The target is a DUF4242 domain-containing protein from Gammaproteobacteria: MSYLVMERTFDEPMLDADLARMGERLGPCLQDHSVQWLRSYLSSDRRRMICTFQAPDAEAVRMAYRTAGYPFERVWQAMVLPTDAGLAPPTS
The starting binder is a nanobody, numbered, like the target, sequentially along its chain: QVQLQESGGGLVQAGGSLRLSCVASGRTFRSDLMVWFRQAPGKERKFVAAILGGTANYAESVKGRFTISRDNAKNTVHLQMNSLKPEDTAVYYCHSLRFRGFRSYWGKGTQVTVSS

Here is the predicted structure of the unmutated complex.
């Protein structure tokens, strides 16, 4: 499992109704591809979003969004800072 | 398992008021996006109001007349509907989007009928 970051921009602000619809369509697809949503940052004007996930790889995230019919700009693998100070890496 | 139960619907004269409630069971929803939708006969389900944290948003057609609020201690969301019009007649549905896992939950709806 890897940490992934996805960047999205929207031509129209992402309203609460849009978020609800996305949850219905995207949620099952995330589960089907073993993608666990962690957190998202939605800009104050609601036109940009940064989403973070744990998933097998970036392709799992892309496939979940593709299957649900949602666009995205970029998906890339990340490490979380600060790192675990115990020096024991997560078992993989 | 999350279950949502709406209540407070009924028949009311135009200009009147109703207060809808949606109670969640099985899980707390304080971090969820809570939404009210409505569906008139033969029409698509439409957004009415939403609350996320302390921030509320409304459809233009209900702004100033409806107020959404959340009581996290009771796992309840309310929709106060004032100055009701016949066009507000619909089945009102409570919806919860849980961001962790992007899971959606729907209630069974409560009928609101506004007579002229």
């Amino acid at each position: 499992m890897s940490y992934l970051v996805m960047e999205r921009t929207f031509d129209e602000p992402m309203l609460d109704a849009d978020l609800a619809r996305m949850g219905e369509r995207l949620g099952p697809c995330l589960q089907d591809h073993s993608v666990q949503w962690l957190r998202s940052y939605l800009s104050s004007d609601r036109r940009r979003m940064i989403c973070t996930f744990q998933a097998p790889d970036a392709e799992a995230v892309r496939m979940a969004y593709r299957t649900a019919g949602y666009p995205f700009e970029r998906v890339w693998q990340a490490m979380v800072l600060p790192t675990d100070a115990g020096l024991a890496p997560p078992t993989s | 398992q999350v279950q949502l139960q709406e209540s407070g619907g009924g028949l009311v004269q135009a200009g009147g008021s109703l207060r809808l409630s949606c109670v969640a069971s099985g899980r707390t929803f304080r971090s969820d996006l809570m939404v009210w939708f409505r569906q008139a006969p033969g029409k698509e389900r439409k957004f009415v109001a939403a609350i996320l944290g302390g921030t509320a948003n409304y459809a233009e057609s209900v702004k100033g007349r409806f107020t959404i609020s959340r009581d996290n201690a009771k796992n309840t969301v309310h929709l106060q509907m004032n100055s009701l019009k016949p066009e507000d007649t619909a089945v009102y549905y409570c919806h919860s989007l849980r961001f962790r896992g992007f899971r959606s939950y729907w209630g069974k709806g409560t009928q609101v009928t506004v007579s002229s």
Structures and outcomes alike are computed here: each trial is labelled by how good its interface is predicted to be, not by any measured affinity.

When Ile51His/Thr55Arg/Phe102Leu is introduced into the starting design, predicted binding to the target improves greatly. Residues 51 and 55 lie in CDR2 of the binder, and residue 102 lies in CDR3. Phe102 packs against target residues Met22, Gly23, Leu26, Leu30 and Trp37; Leu102 gives up Met22, reaches Gly27 and keeps the rest. Neither Ile51 nor His51 holds a steady contact, while Arg55 comes close to target Arg46, a pairing of like charges that is unlikely to help. The smaller aliphatic side chain at 102 may suit this greasy surface better, although the trial does not separate the three substitutions. The triple variant becomes the reference.

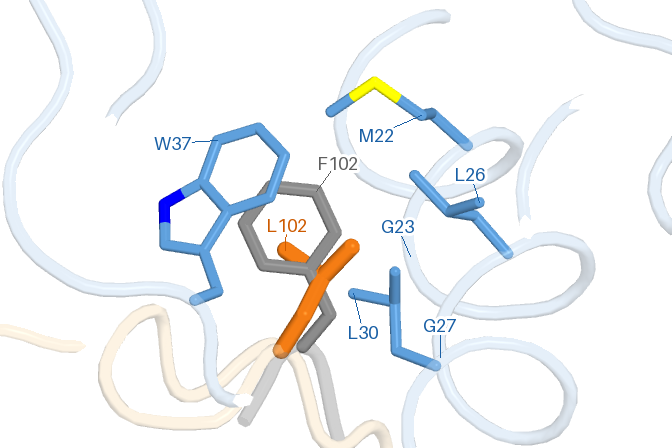
Close-up of Phe102Leu, with the old side chain in gray, the new one in orange and target residues Met22, Gly23, Leu26, Gly27, Leu30 and Trp37 in blue. The close-ups each come from a single predicted structure, whose polar contacts are dashed; only those that persist from model to model count as bonds in the text.

With Leu33His/Arg100Asn/Arg103Asn, the association of this binder with the target is predicted to deteriorate sharply. In CDR1, Leu33 packs on target Asp16, Leu19 and Ala20. His33 gains a hydrogen bond to Asp16 but loses Ala20. In CDR3, Asn100 keeps the light touch of Arg100 on target Gln36 and Trp37, whereas Asn103 loses the slight contact of Arg103 with target Gln31. A plausible reading is that a polar ring at 33 fits poorly beside Leu19 and Ala20, but the loss of two positive charges could matter as much. The reference stays as it was.

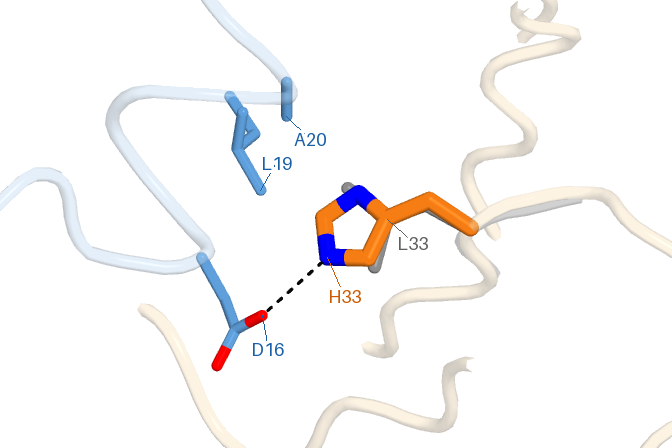
Close-up of Leu33His beside target residues Asp16, Leu19 and Ala20.

Arg100Asp/Leu102Ile renders the binder far less potent at binding the target, according to the prediction. Both residues are in CDR3. In the reference, Arg100 lightly touches target Gln36 and Trp37, and Leu102 packs on target Gly23, Leu26, Gly27, Leu30 and Trp37. The variant's placement is too uncertain for its new contacts to be read. Reversing the charge at 100 may be harmful, but the change of shape at 102 cannot be excluded as the cause. The reference is retained.

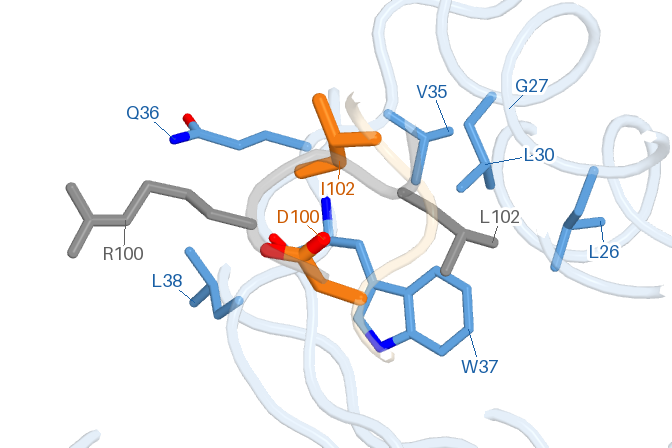
Close-up of Arg100Asp and Leu102Ile, with target residues Leu26, Gly27, Leu30, Val35, Gln36, Trp37 and Leu38.

When Arg100Gly/Ser104Phe is introduced into the reference, binding to the target is predicted to decline steeply. The first substitution removes the whole side chain that grazes target Gln36 and Trp37. The second replaces a small hydroxyl residue, lightly touching target Gly23 and Glu24, with a large aromatic one. No reliable position is predicted for the variant, so the fate of these contacts is unknown. A bulky, nonpolar ring is probably a poor match for the charged Glu24, though the loss of Arg100 is an equally open explanation. The reference does not change.

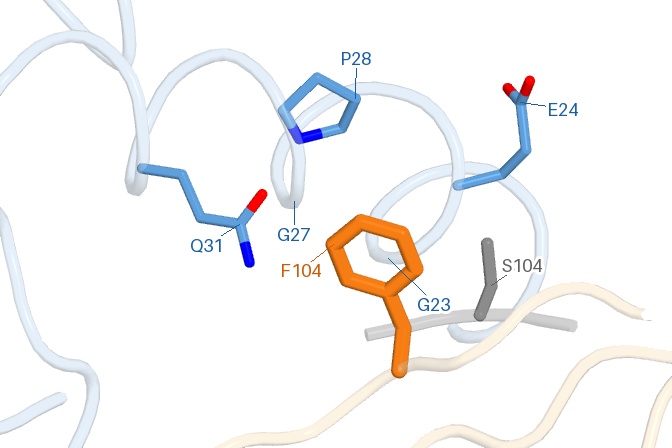
Close-up of Ser104Phe near target residues Gly23, Glu24, Gly27, Pro28 and Gln31.

With His95Phe/Leu97Thr/Arg103Asn, the association of this binder with the target is predicted to weaken severely. All three positions are in CDR3. His95 touches target Ala20 lightly, Leu97 packs on target Leu19 and Gly23, and Arg103 brushes target Gln31. The model does not settle on a dependable arrangement for the variant. Thr97 is smaller and more polar than leucine, which may cost hydrophobic contact with Leu19, but the three effects are not separated. The reference carries on unaltered.

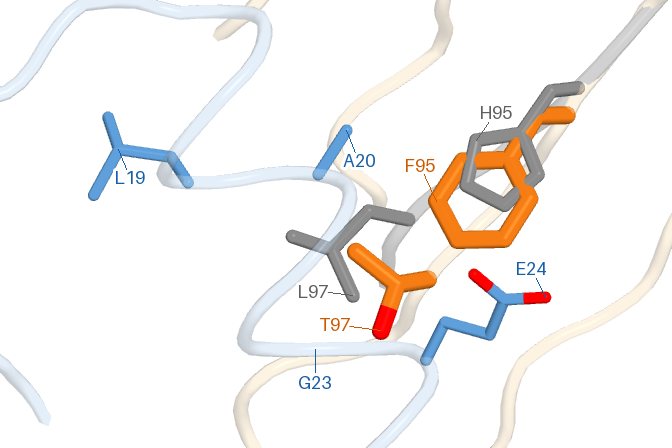
Close-up of His95Phe and Leu97Thr, with target residues Leu19, Ala20, Gly23 and Glu24.

Arg100Lys/Arg103His renders the binder much less potent at binding the target in the prediction. Lys100 keeps the positive charge and a light touch on target Trp37 but no longer reaches Gln36; His103 still brushes target Gln31. Elsewhere in CDR3, Phe99 now packs on target Trp37 and Ser104 on target Glu24, while Leu97 loses its packing on target Leu19 and Gly101 its backbone hydrogen bond with Trp37. Positive charge at 100 therefore appears insufficient by itself, at least when Arg103 is also replaced. The reference is kept.

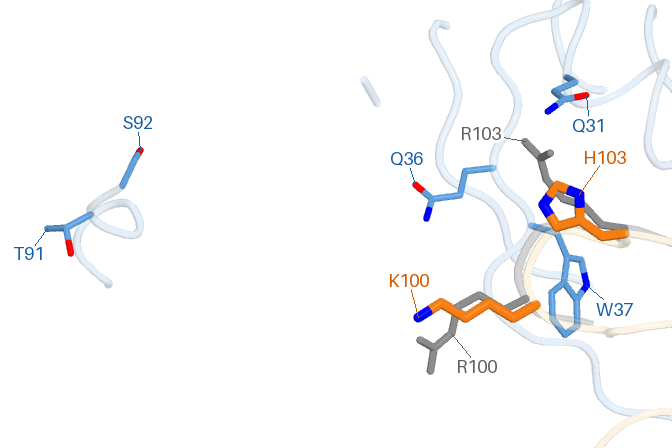
Close-up of Arg100Lys and Arg103His, with target residues Gln31, Gln36, Trp37, Thr91 and Ser92.

When Asn57Ser/Leu102Phe/Arg103Ile is introduced into the reference, predicted binding to the target declines markedly. In CDR2, Ser57 preserves the hydrogen bond that Asn57 makes to target Asp16. In CDR3, Phe102 recovers target Met22 but loses Gly27, and Ile103 gives up the slight contact with target Gln31. Phe99 gains packing on target Trp37, while Leu97 loses target Leu19. The damage more likely arises in CDR3, since the contact at 57 survives, but this trial alone cannot prove it. The reference remains in place.

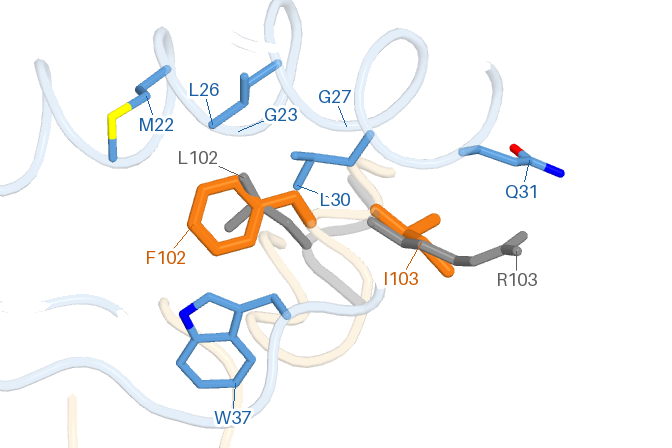
Close-up of Leu102Phe and Arg103Ile, with target residues Met22, Gly23, Leu26, Gly27, Leu30, Gln31 and Trp37.

With Ala50Gly/Asn57Ser, the association of this binder with the target is predicted to improve clearly. Both positions are in CDR2 and face target Asp16. Ala50 packs on that residue, whereas Gly50 only grazes it; Ser57 keeps the hydrogen bond made by Asn57. The framework residue Phe47 gains packing on Asp16, and Arg55 is no longer close to target Arg46. Smaller side chains may let the binder sit more comfortably around Asp16, but the gain cannot be assigned to either substitution. Gly50 and Ser57 are carried into the new reference.

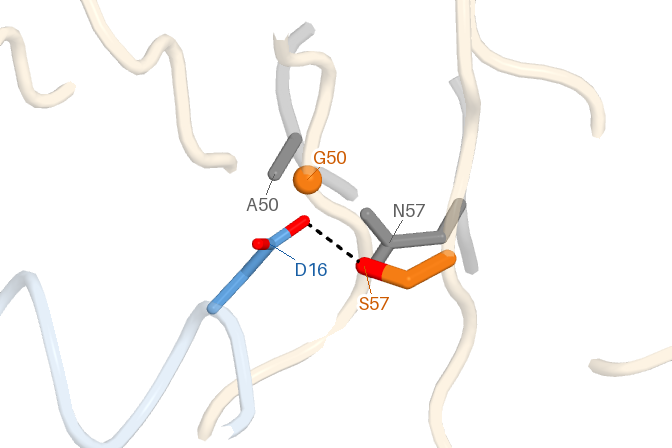
Close-up of Ala50Gly and Asn57Ser around target residue Asp16.

Leu97Tyr/Leu102Thr is predicted to render the binder far less potent at binding the target. In the reference, Leu97 packs on target Leu19 and Gly23, and Leu102 on target Gly23, Leu26, Gly27, Leu30 and Trp37. Two aliphatic side chains in CDR3 thus give way to a larger aromatic one and a smaller, more polar one. The variant has no trustworthy predicted pose from which to read replacement contacts. Thr102 probably offers too little hydrophobic surface for this part of the target, though Tyr97 may contribute to the loss. The reference is unchanged.

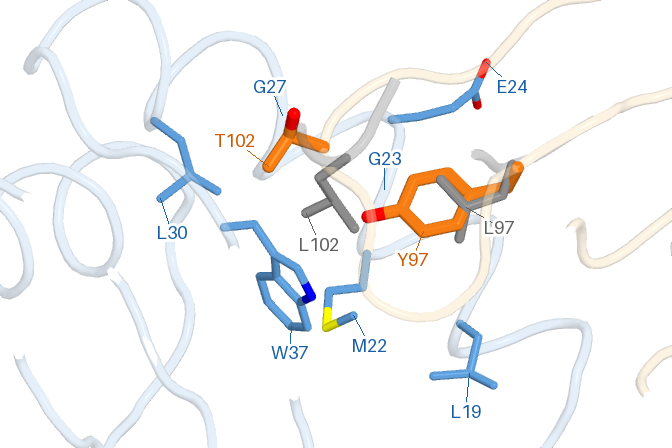
Close-up of Leu97Tyr and Leu102Thr, with the variant laid onto the earlier design's pose and target residues Leu19, Met22, Gly23, Glu24, Gly27, Leu30 and Trp37 drawn.

When Phe29Ile/Ser104Thr is introduced into the reference, binding to the target is predicted to improve plainly. Residue 29, in CDR1, has no steady target contact before or after. In CDR3, Ser104 only lightly touches target Gly23 and Glu24; Thr104 packs on both and forms a hydrogen bond to Glu24. His95 also gains a hydrogen bond to Glu24 and packing on target Ala20, while Leu97 loses its packing on Gly23. Threonine's extra methyl group, with the hydroxyl retained, may explain the fuller contact, but a contribution from Ile29 is not ruled out. Both substitutions enter the reference.

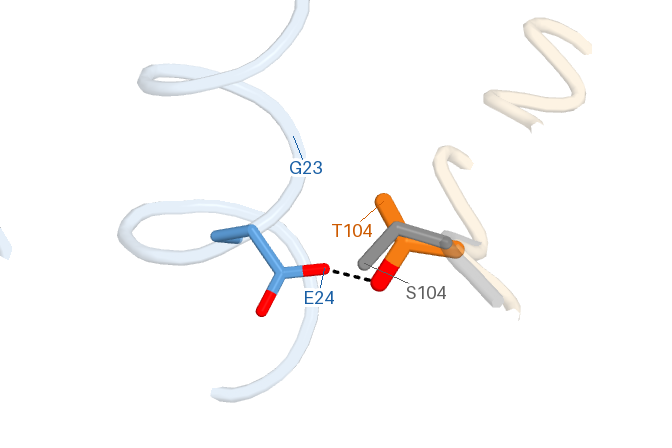
Close-up of Ser104Thr beside target residues Gly23 and Glu24.

With Leu102Phe/Arg103Ile, the association of this binder with the target is predicted to deteriorate greatly. Phe102 again exchanges target Gly27 for Met22, and Ile103 loses the slight contact with target Gln31. Phe99 and Arg100 gain packing on target Trp37, yet His95 loses its hydrogen bond to target Glu24 and Gly101 its backbone hydrogen bond with Trp37. Ser57 is already in the reference, so Asn57Ser is not needed to explain the similar decline seen earlier with this CDR3 pair. The bulkier ring at 102 may displace neighboring contacts, although Ile103 is never tested without it. The reference stands.

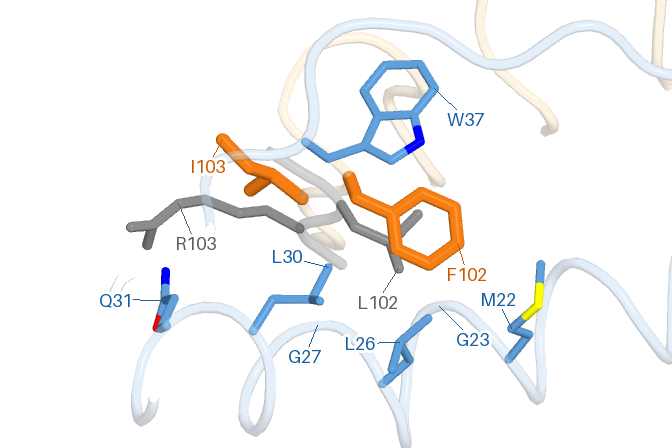
Close-up of Leu102Phe and Arg103Ile in the updated reference, with target residues Met22, Gly23, Leu26, Gly27, Leu30, Gln31 and Trp37.

Leu52Phe/Leu102Asn renders the binder much less potent at binding the target, as modelled. Leu52, in CDR2, lightly touches target Asp16, Leu19 and Arg46, while Leu102 makes its broad packing contact through CDR3. The new contacts remain unknown because the variant cannot be placed with confidence. A polar amide at 102 is likely to be a poor substitute for leucine against Leu26, Leu30 and Trp37 of the target; the larger ring at 52 may also do harm. The reference is not replaced.

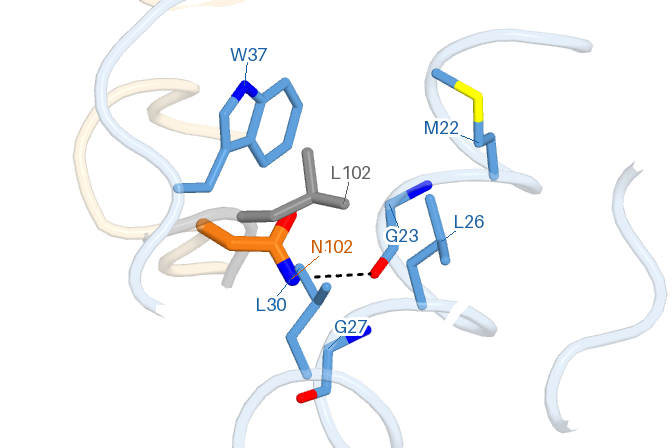
Close-up of Leu102Asn, with target residues Met22, Gly23, Leu26, Gly27, Leu30 and Trp37.

When Phe99Leu/Arg103Lys is introduced into the reference, predicted binding to the target falls heavily. Phe99 lightly touches target Leu19 and Trp37; Leu99 keeps only Trp37. Lys103 retains both the positive charge and the slight contact of Arg103 with target Gln31. Losing the aromatic ring at 99 may therefore matter, but these small contact changes do not fully account for so large a drop. The reference holds its place.

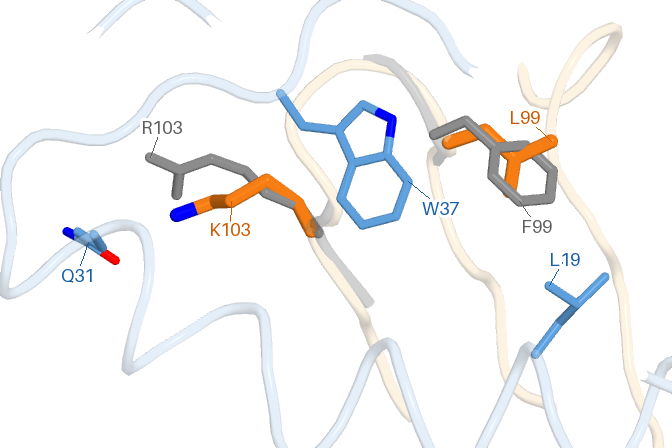
Close-up of Phe99Leu and Arg103Lys, with target residues Leu19, Gln31 and Trp37.

With His51Ile/Arg55Ser, the association of this binder with the target is predicted to hold at about the same level. In CDR2, Ile51 keeps the light touch of His51 on target Asp16. Ser55 has no steady contact, which removes the approach of Arg55 to the like-charged target Arg46. Neither His51 nor Arg55 seems essential, although opposing small effects could cancel. With no clear gain, the reference is left as it is.

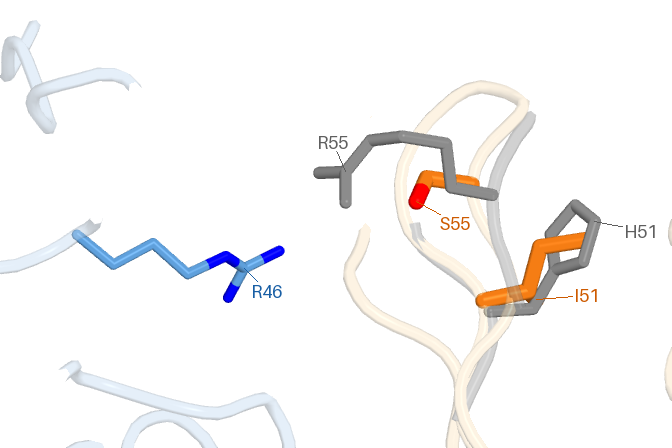
Close-up of His51Ile and Arg55Ser near target residue Arg46.

Leu52Met/Leu97Met/Arg103Tyr renders the binder far less potent at binding the target, by prediction. Met52 keeps light contact with target Asp16 and Leu19 but loses Arg46. Met97 packs on target Leu19 and adds Gly23, while Tyr103 packs on target Gln31, which Arg103 only brushes. The binder also shifts in its predicted pose. Individual contacts do not explain the decline, since some of them grow; losing the positive charge at 103 is one possible factor. The reference persists.

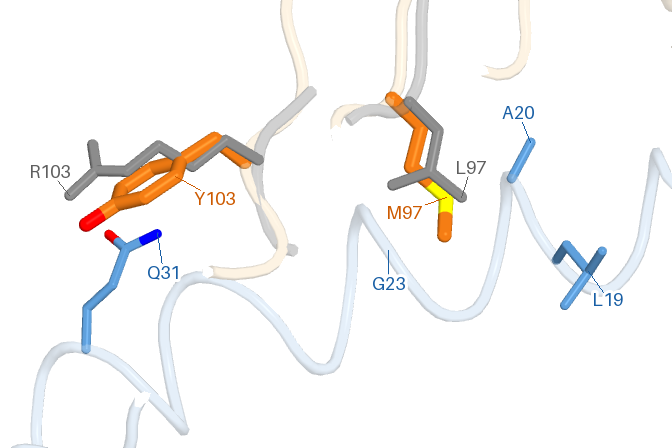
Close-up of Leu97Met and Arg103Tyr, with target residues Leu19, Ala20, Gly23 and Gln31.

When His51Arg/Ser57His/Phe99Lys is introduced into the reference, binding to the target is predicted to decline drastically. The binder adopts a different pose. His57 leaves target Asp16 and instead packs on and hydrogen-bonds to target Arg66; Arg51 has no steady contact; and Lys99 lightly touches target Arg8 and Pro71 rather than Leu19 and Trp37. Replacing aromatic Phe99 with a charged side chain may help to destabilize the original arrangement, but the three substitutions are not separated. The reference is again retained.

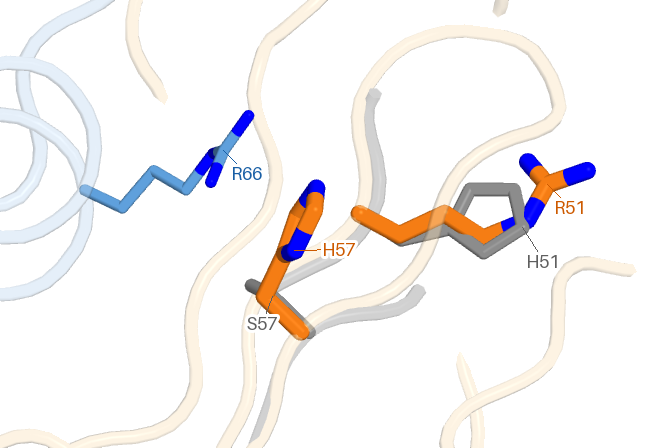
Close-up of His51Arg and Ser57His, with the old binder laid onto the new pose and target residue Arg66 drawn.

The overall best design is thus the reference established with Phe29Ile/Ser104Thr. It combines those substitutions with Ala50Gly, Ile51His, Thr55Arg, Asn57Ser and Phe102Leu, and is predicted to bind far better than the starting design: QVQLQESGGGLVQAGGSLRLSCVASGRTIRSDLMVWFRQAPGKERKFVAGHLGGRASYAESVKGRFTISRDNAKNTVHLQMNSLKPEDTAVYYCHSLRFRGLRTYWGKGTQVTVSS

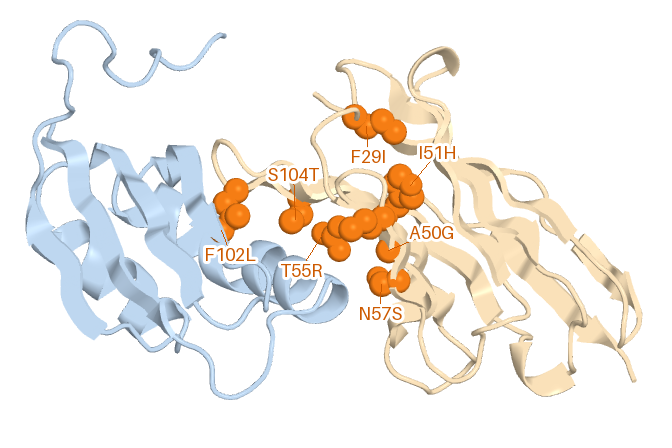
The whole final complex, with the target in pale blue, the binder in pale orange and the side chains that differ from the start as orange spheres.

Taken together, the predictions favor a binder that places a medium-sized aliphatic side chain at 102 against target Gly23, Leu26, Gly27, Leu30 and Trp37. Leucine serves best there; phenylalanine, isoleucine, threonine and asparagine all appear in weaker variants, though always with another substitution. Leu33 and Leu97 supply further hydrophobic contact around target Leu19, and their tested replacements also coincide with losses. At 99, the aromatic phenylalanine looks preferable to leucine or lysine.

Around this greasy center, the target favors small polar groups near its acidic residues: serine at 57 for Asp16, and threonine at 104 for Glu24, where phenylalanine fares poorly. Glycine is well accepted at 50. Framework Trp106 also contacts Glu24, but it is never varied. Arginine is best kept at 100 and 103 despite its slight contacts, because every variant that changes either is predicted to be far worse, even with lysine; none tests either position alone. Residues 51 and 55 appear more tolerant, as isoleucine and serine there together leave the prediction about level. The main things to avoid are polar or oversized side chains at 102, bulk at 104 and casual replacement of the CDR3 arginines.